# Reading substitutions in a minibinder interface

The target is an HTH hxlR-type domain-containing protein from Thermococcaceae.

Target sequence: MGDAPPILVTPGGEEVIRKLVLRALNENQRLILRSISGRHRSLNSLLEELSRKERKALSTLKLNARILKELGLIDYGTKENPRPVRLTEHGRMILSLLEVDGHE

Starting binder sequence: SEIEEALEILRGKIKFFRMMLKLLQEWNKNGNLDTPEGQADLRKLKRILKMMEEQAEAMEEEIEAMQ

Backbone model:
Amino acid sequence: MGDAPPILVTPGGEEVIRKLVLRALNENQRLILRSISGRHRSLNSLLEELSRKERKALSTLKLNARILKELGLIDYGTKENPRPVRLTEHGRMILSLLEVDGHE
Amino acid sequence: SEIEEALEILRGKIKFFRMMLKLLQEWNKNGNLDTPEGQADLRKLKRILKMMEEQAEAMEEEIEAMQ
Repeated sequence: MGDAPPILVTPGGEEVIRKLVLRALNENQRLILRSISGRHRSLNSLLEELSRKERKALSTLKLNARILKELGLIDYGTKENPRPVRLTEHGRMILSLLEVDGHE
Repeated sequence: SEIEEALEILRGKIKFFRMMLKLLQEWNKNGNLDTPEGQADLRKLKRILKMMEEQAEAMEEEIEAMQ
């Protein structure tokens, strides 16, 4: 009765997803995702800090933030409708995948 | 039981993988994964999800047989 125990998914599945996300998102996009913490009142505030801290061009960071918003991973306000920068639900899920407890 | 607990964990993984596949396929429409390696990994992800779904069905049948 029940000769074979149930087999859980092979251990490679989450790694395949992680590889796909790493290919789909570049280093700057992942940096921006990791850096959203609720401390920043605006996208510009975050990106100016990152530009100084990581020595990256502000224009490059702005482009990548726009792409992340287009992908539905972050949200931020405009001059006409200001809002703090934040992760969306999908952004939090992607960041969780990239920051799984197995890394230090 | 242990099989029921394992099934619950597997169902959570299936839901997560389905969501991820949907997002990655949307990103693929934008050309982000239009490399041979990206497409191969997408196919592998689809195969893994199918295996997980089949395993969950088998576990559900086993649990039903226990009742």

All structures here are computer models, and the effects on binding are predicted from them rather than measured.

## 1. L24K/L33M

Problem: How would the binder substitutions L24K/L33M change the interaction with the target?

Solution: They are predicted to weaken it, so the starting design remains the reference. Binder L24 in helix 1 and L33 in the loop both rest against target L20, and L33 also meets target R23. The variant cannot be placed reliably. A charge beside the target's leucine may be costly, but neither substitution is tested alone.

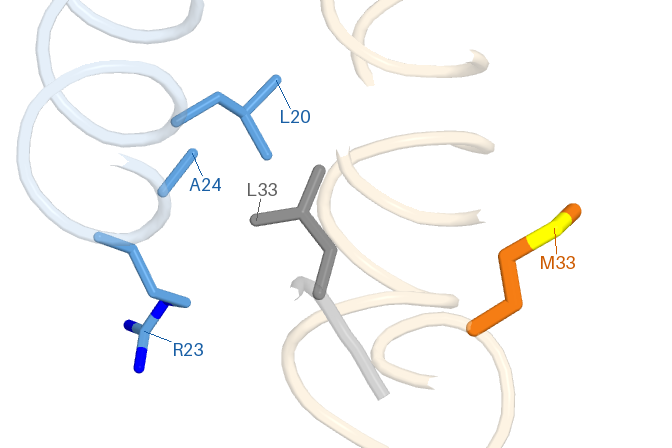
L33M overlaid on the earlier pose near target L20, R23 and A24, with the old side chain gray, the new one orange and target residues blue. Here and below, any dashes link polar atoms that lie close in one sampled model; the text follows the consensus of the predictions, so the two can differ.

## 2. W27F

Problem: What does W27F do to the binder's affinity?

Solution: Predicted affinity holds steady, and the reference stays. In helix 1, binder W27 touches target A24, L25, L71 and L73. Phenylalanine keeps all but L73, so a smaller aromatic ring seems adequate in this setting.

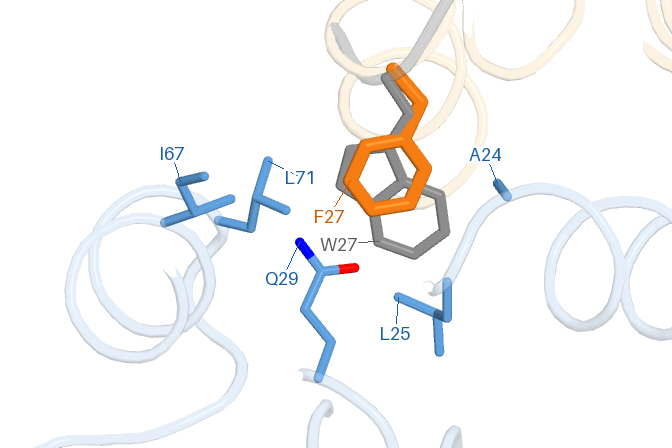
W27F near target A24, L25 and L71, with the old binder overlaid on the new pose.

## 3. L24M

Problem: What would you expect L24M to do to binding strength, if anything?

Solution: Probably nothing, by prediction, so L24 stays. Methionine lies against target L20 just as leucine does, suggesting that either nonpolar side chain serves. Elsewhere, contacts shift both ways: binder W27 gains a hydrogen bond to the target backbone, while binder L42 leaves target L20.

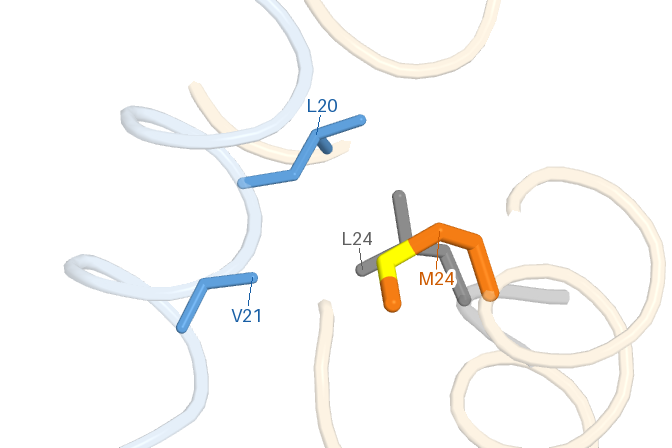
L24M beside target L20 and V21.

## 4. K13S/K44W

Problem: Does K13S/K44W improve or worsen binding?

Solution: It worsens predicted binding and is dropped. Binder K13 in helix 1 only grazes target E14, while K44 in helix 2 lies against target V16. The variant has no dependable pose, so contacts cannot show which substitution hurts.

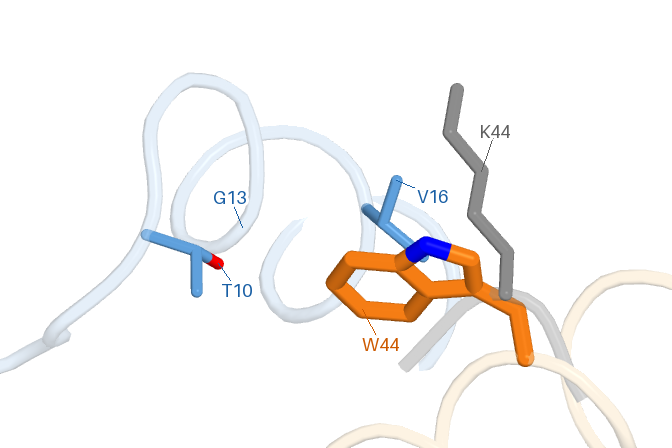
K44W with target T10, G13 and V16.

## 5. M19I

Problem: Would M19I strengthen the binder's grip?

Solution: Yes, the modelled grip strengthens, and this variant becomes the reference. Binder M19 in helix 1 touches target H90 and M93, whereas isoleucine keeps only M93. Meanwhile, binder W27 gains a hydrogen bond to the backbone of target L71, and binder M51 reaches target L8. The shorter, branched side chain may let the binder settle more favorably.

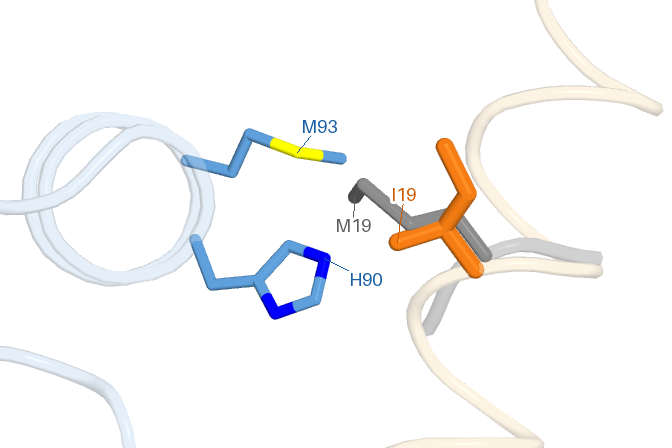
M19I beside target H90 and M93.

## 6. G38F/I48H

Problem: How would G38F/I48H change the interaction?

Solution: It is expected to weaken it, and the reference stands. In helix 2, binder G38 skims target L20 and R23, and I48 meets target T10. No reliable pose emerges for the variant. Added bulk at 38 or polarity at 48 could be responsible.

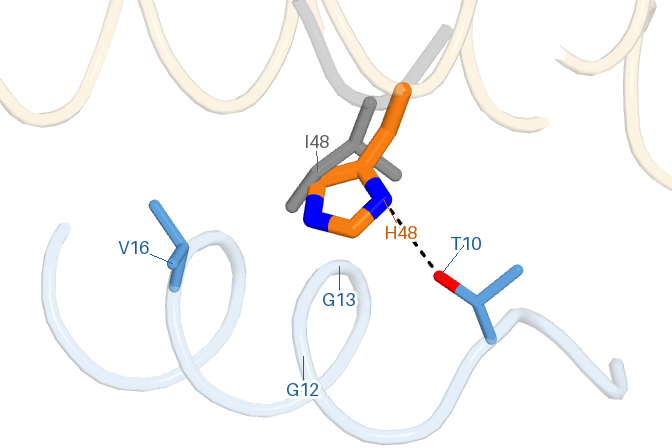
I48H with target T10, G12, G13 and V16.

## 7. W27F

Problem: With I19 in place, what does W27F do to affinity?

Solution: It lowers predicted affinity, so W27 stays. Phenylalanine retains target A24, L25 and L71 but loses L73, I94 and the hydrogen bond to the L71 backbone. It lacks tryptophan's ring NH, which plausibly matters now that the reference makes a bond the starting design did not.

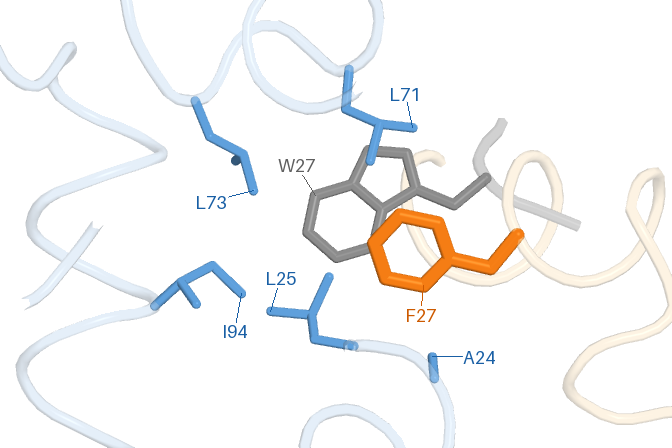
W27F among target A24, L25, L71, L73 and I94.

## 8. D41H

Problem: What effect, if any, would you expect from D41H?

Solution: Weaker binding is predicted, and D41 is kept. This helix 2 aspartate forms a salt bridge with target K19 and touches L20. Histidine contacts target V16, K19 and L20 without the bridge, and binder W27 loses its hydrogen bond. Extra packing apparently does not make up for the negative charge.

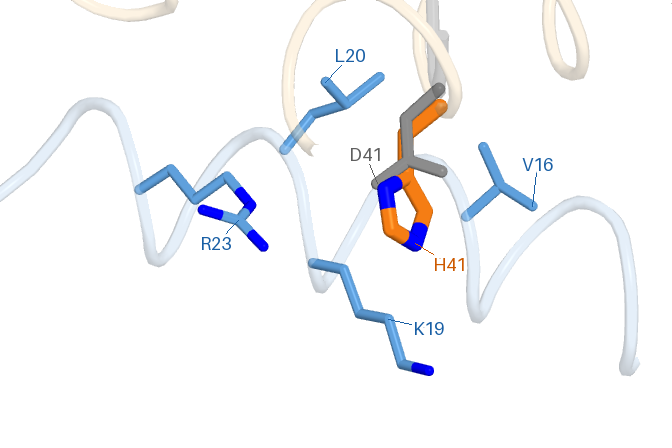
D41H near target V16, K19, L20 and R23.

## 9. D41V

Problem: Can you tell whether D41V improves or worsens binding?

Solution: It greatly worsens predicted binding and is set aside. The variant cannot be positioned with confidence. Valine cannot pair with target K19 as aspartate does, which again suggests that an acid suits this site.

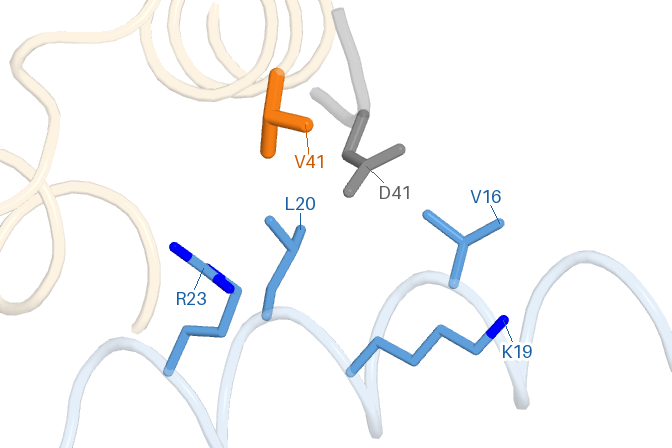
D41V near target V16, K19, L20 and R23.

## 10. F17H

Problem: Would F17H strengthen the grip?

Solution: Yes, predicted binding is far stronger, giving a new reference. Binder F17 in helix 1 lies against target G13, E14 and I17, and histidine keeps G13 and I17. A smaller, polar ring may be more comfortable near acidic E14, though the contacts do not explain so large a gain.

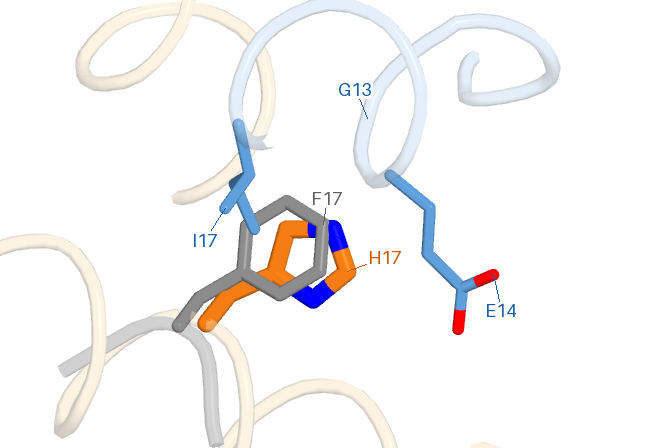
F17H beside target G13, E14 and I17.

## 11. N30K

Problem: How would N30K change the interaction?

Solution: It is predicted to strengthen it, and K30 joins the reference. Binder N30 in helix 1 has no lasting target contact, but the longer lysine hydrogen-bonds to the backbone of target E70. That reach probably helps, even as binder D41 loses its salt bridge with target K19 and binder W27 trades target I94 for V21.

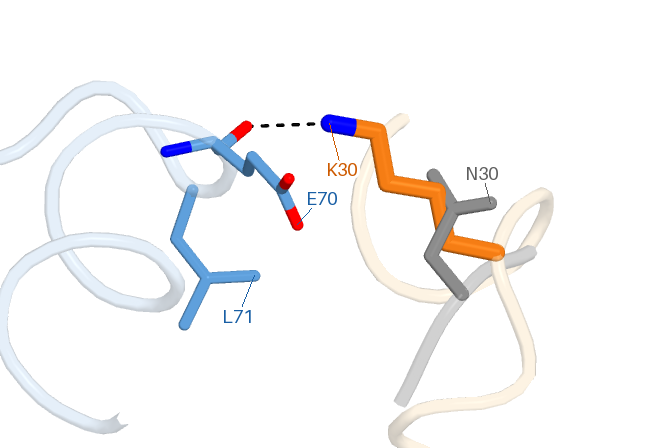
N30K with target E70 and L71.

## 12. K44E/Q55M

Problem: What does K44E/Q55M do to affinity?

Solution: Nothing meaningful is predicted, so the reference holds. Both helix 2 positions loosen, 44 from target V16 and 55 from target I7. Gains elsewhere may compensate: binder F16 meets target L97, and binder D41 recovers its bridge to target K19.

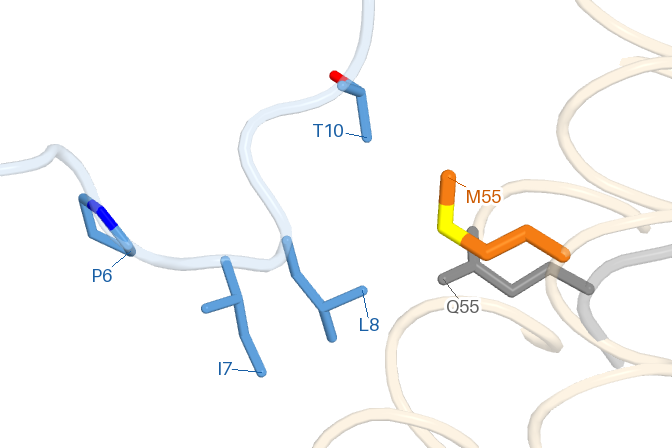
Q55M near target P6, I7, L8 and T10.

## 13. E2M/W27I

Problem: What would you expect E2M/W27I to do to binding?

Solution: Much weaker binding is predicted, and neither substitution is kept. Binder position 2 in helix 1 makes no persistent contact either way. At 27, isoleucine keeps target A24 and L71 but gives up V21, L25 and L73, and the hydrogen bonds from binder 27 and 30 disappear. W27I is the likelier cause, although it is not isolated.

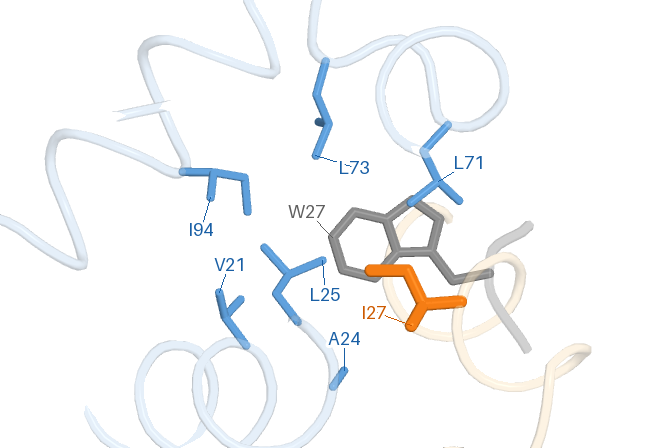
W27I among target V21, A24, L25, L71 and L73.

## 14. L45W

Problem: Does L45W improve or worsen binding?

Solution: It sharply worsens computed binding, so L45 stays. This helix 2 leucine sits against target I17. Tryptophan also reaches target G13 and V16, while binder L24 loses target I17. The large ring may crowd the helices despite touching more of the target.

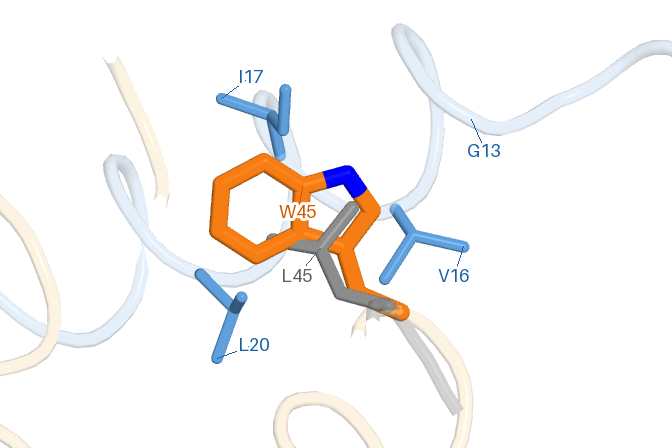
L45W with target G13, V16, I17 and L20.

## 15. M20L

Problem: Would M20L strengthen the grip?

Solution: No, predicted binding stays roughly where it was, and M20 remains. Both side chains at this helix 1 position contact target I17 and M93, with leucine adding I94. Their similar size and nonpolar character seem to make them interchangeable.

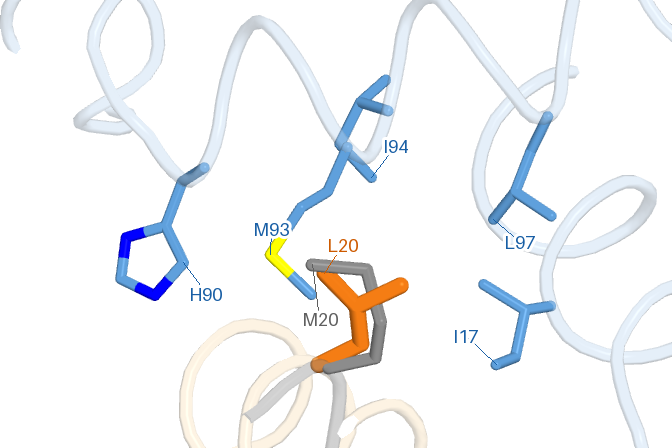
M20L near target I17, M93 and I94.

## 16. W27F

Problem: With H17 and K30 also present, how would W27F change the interaction?

Solution: It is predicted to weaken it greatly, so W27 remains. Phenylalanine still meets target A24, L25, L71 and L73, but loses V21 and the bond to the L71 backbone. Binder K30 also loses its bond to target E70, suggesting that tryptophan now supports a neighboring interaction as well as its own.

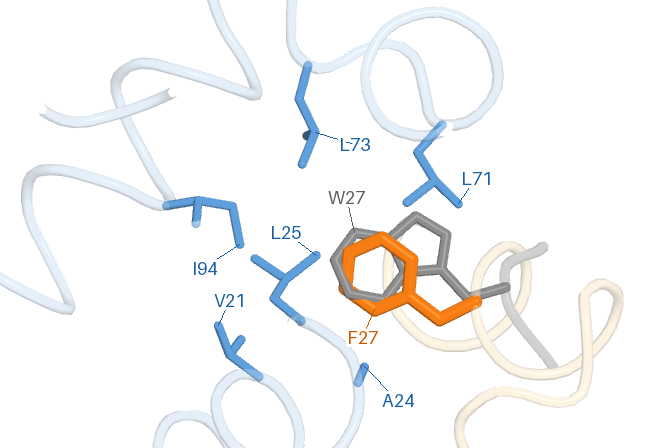
W27F among target V21, A24, L25, L71 and L73.

## 17. F16V

Problem: What does F16V do to affinity?

Solution: It lowers computed affinity and is dropped. Binder F16 in helix 1 spans target E14, I17 and M93, whereas valine merely brushes M93. It is probably too short to fill that space.

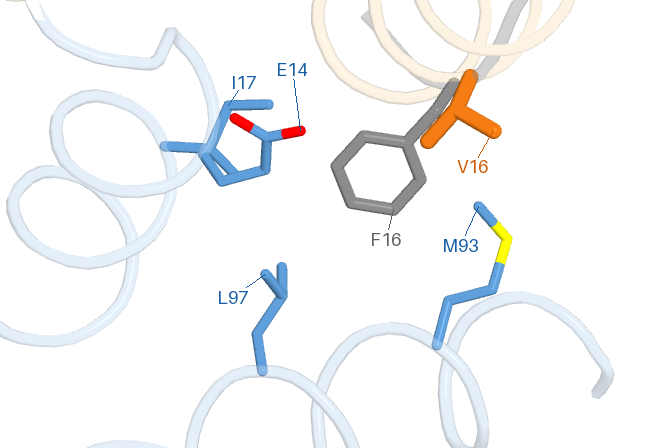
F16V with target E14, I17, M93 and L97.

## 18. I9K/D41F

Problem: What change in binding, if any, would you expect from I9K/D41F?

Solution: A large loss is predicted, and the reference stands. Binder I9 in helix 1 has no stable target contact, while D41 touches target V16 and L20 and now forms a salt bridge with R23. The variant yields no trustworthy pose. Losing the acid would fit the earlier results at 41, but I9K may contribute.

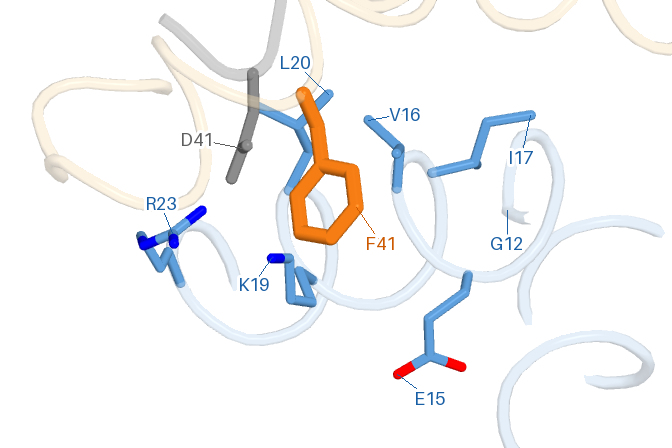
D41F overlaid on the earlier pose near target V16, K19, L20 and R23.

## 19. L33F/D41E

Problem: Can you tell whether L33F/D41E improves or worsens binding?

Solution: It improves predicted binding and becomes the reference. In the binder's loop, F33 keeps target L20 and adds A24, which binder N32 now also touches. Binder E41 retains target L20 but loses V16 and the R23 salt bridge, and binder K30 loses its hydrogen bond. Fuller loop packing with the negative charge preserved may outweigh these losses, though neither substitution can be credited alone.

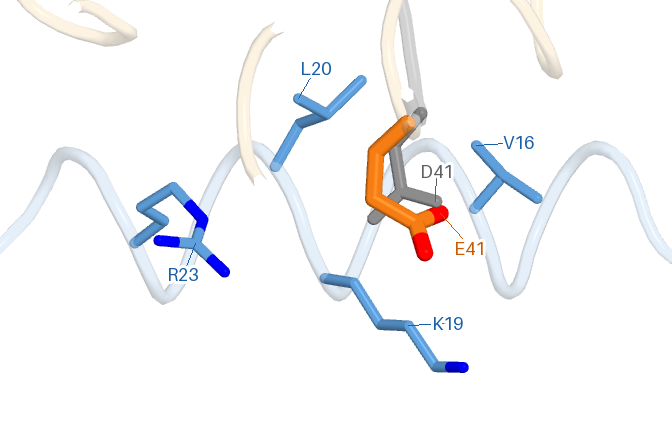
D41E near target V16, K19, L20 and R23.

## What this target wants

The best design carries F17H/M19I/N30K/L33F/D41E. Its interface is modelled with confidence, and its predicted binding is far better than that of the start.

Final binder sequence: SEIEEALEILRGKIKFHRIMLKLLQEWNKKGNFDTPEGQAELRKLKRILKMMEEQAEAMEEEIEAMQ

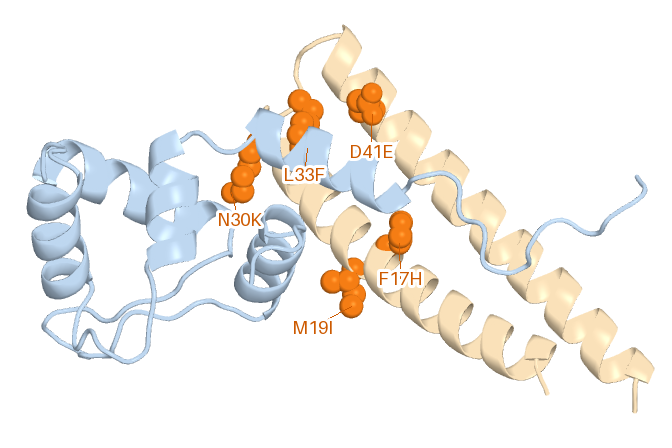
The final complex, with the target pale blue, the binder pale orange and side chains that differ from the start as orange spheres.

The predictions favor tryptophan at binder position 27, covering target V21, A24, L25, L71 and L73 and hydrogen-bonding to the L71 backbone. Elsewhere in helix 1, they favor phenylalanine at 16, histidine at 17, isoleucine at 19, lysine at 30, and leucine or methionine at 20 and 24. Near target L20, they favor an acid at binder 41, even without a fixed salt bridge, and glutamate there does best in combination with phenylalanine at 33.

The substitutions to avoid, by the same predictions, are those that shrink binder W27 once its hydrogen bond has formed, shorten F16 to valine, remove the acid at 41, or put a ring as bulky as tryptophan in place of L45.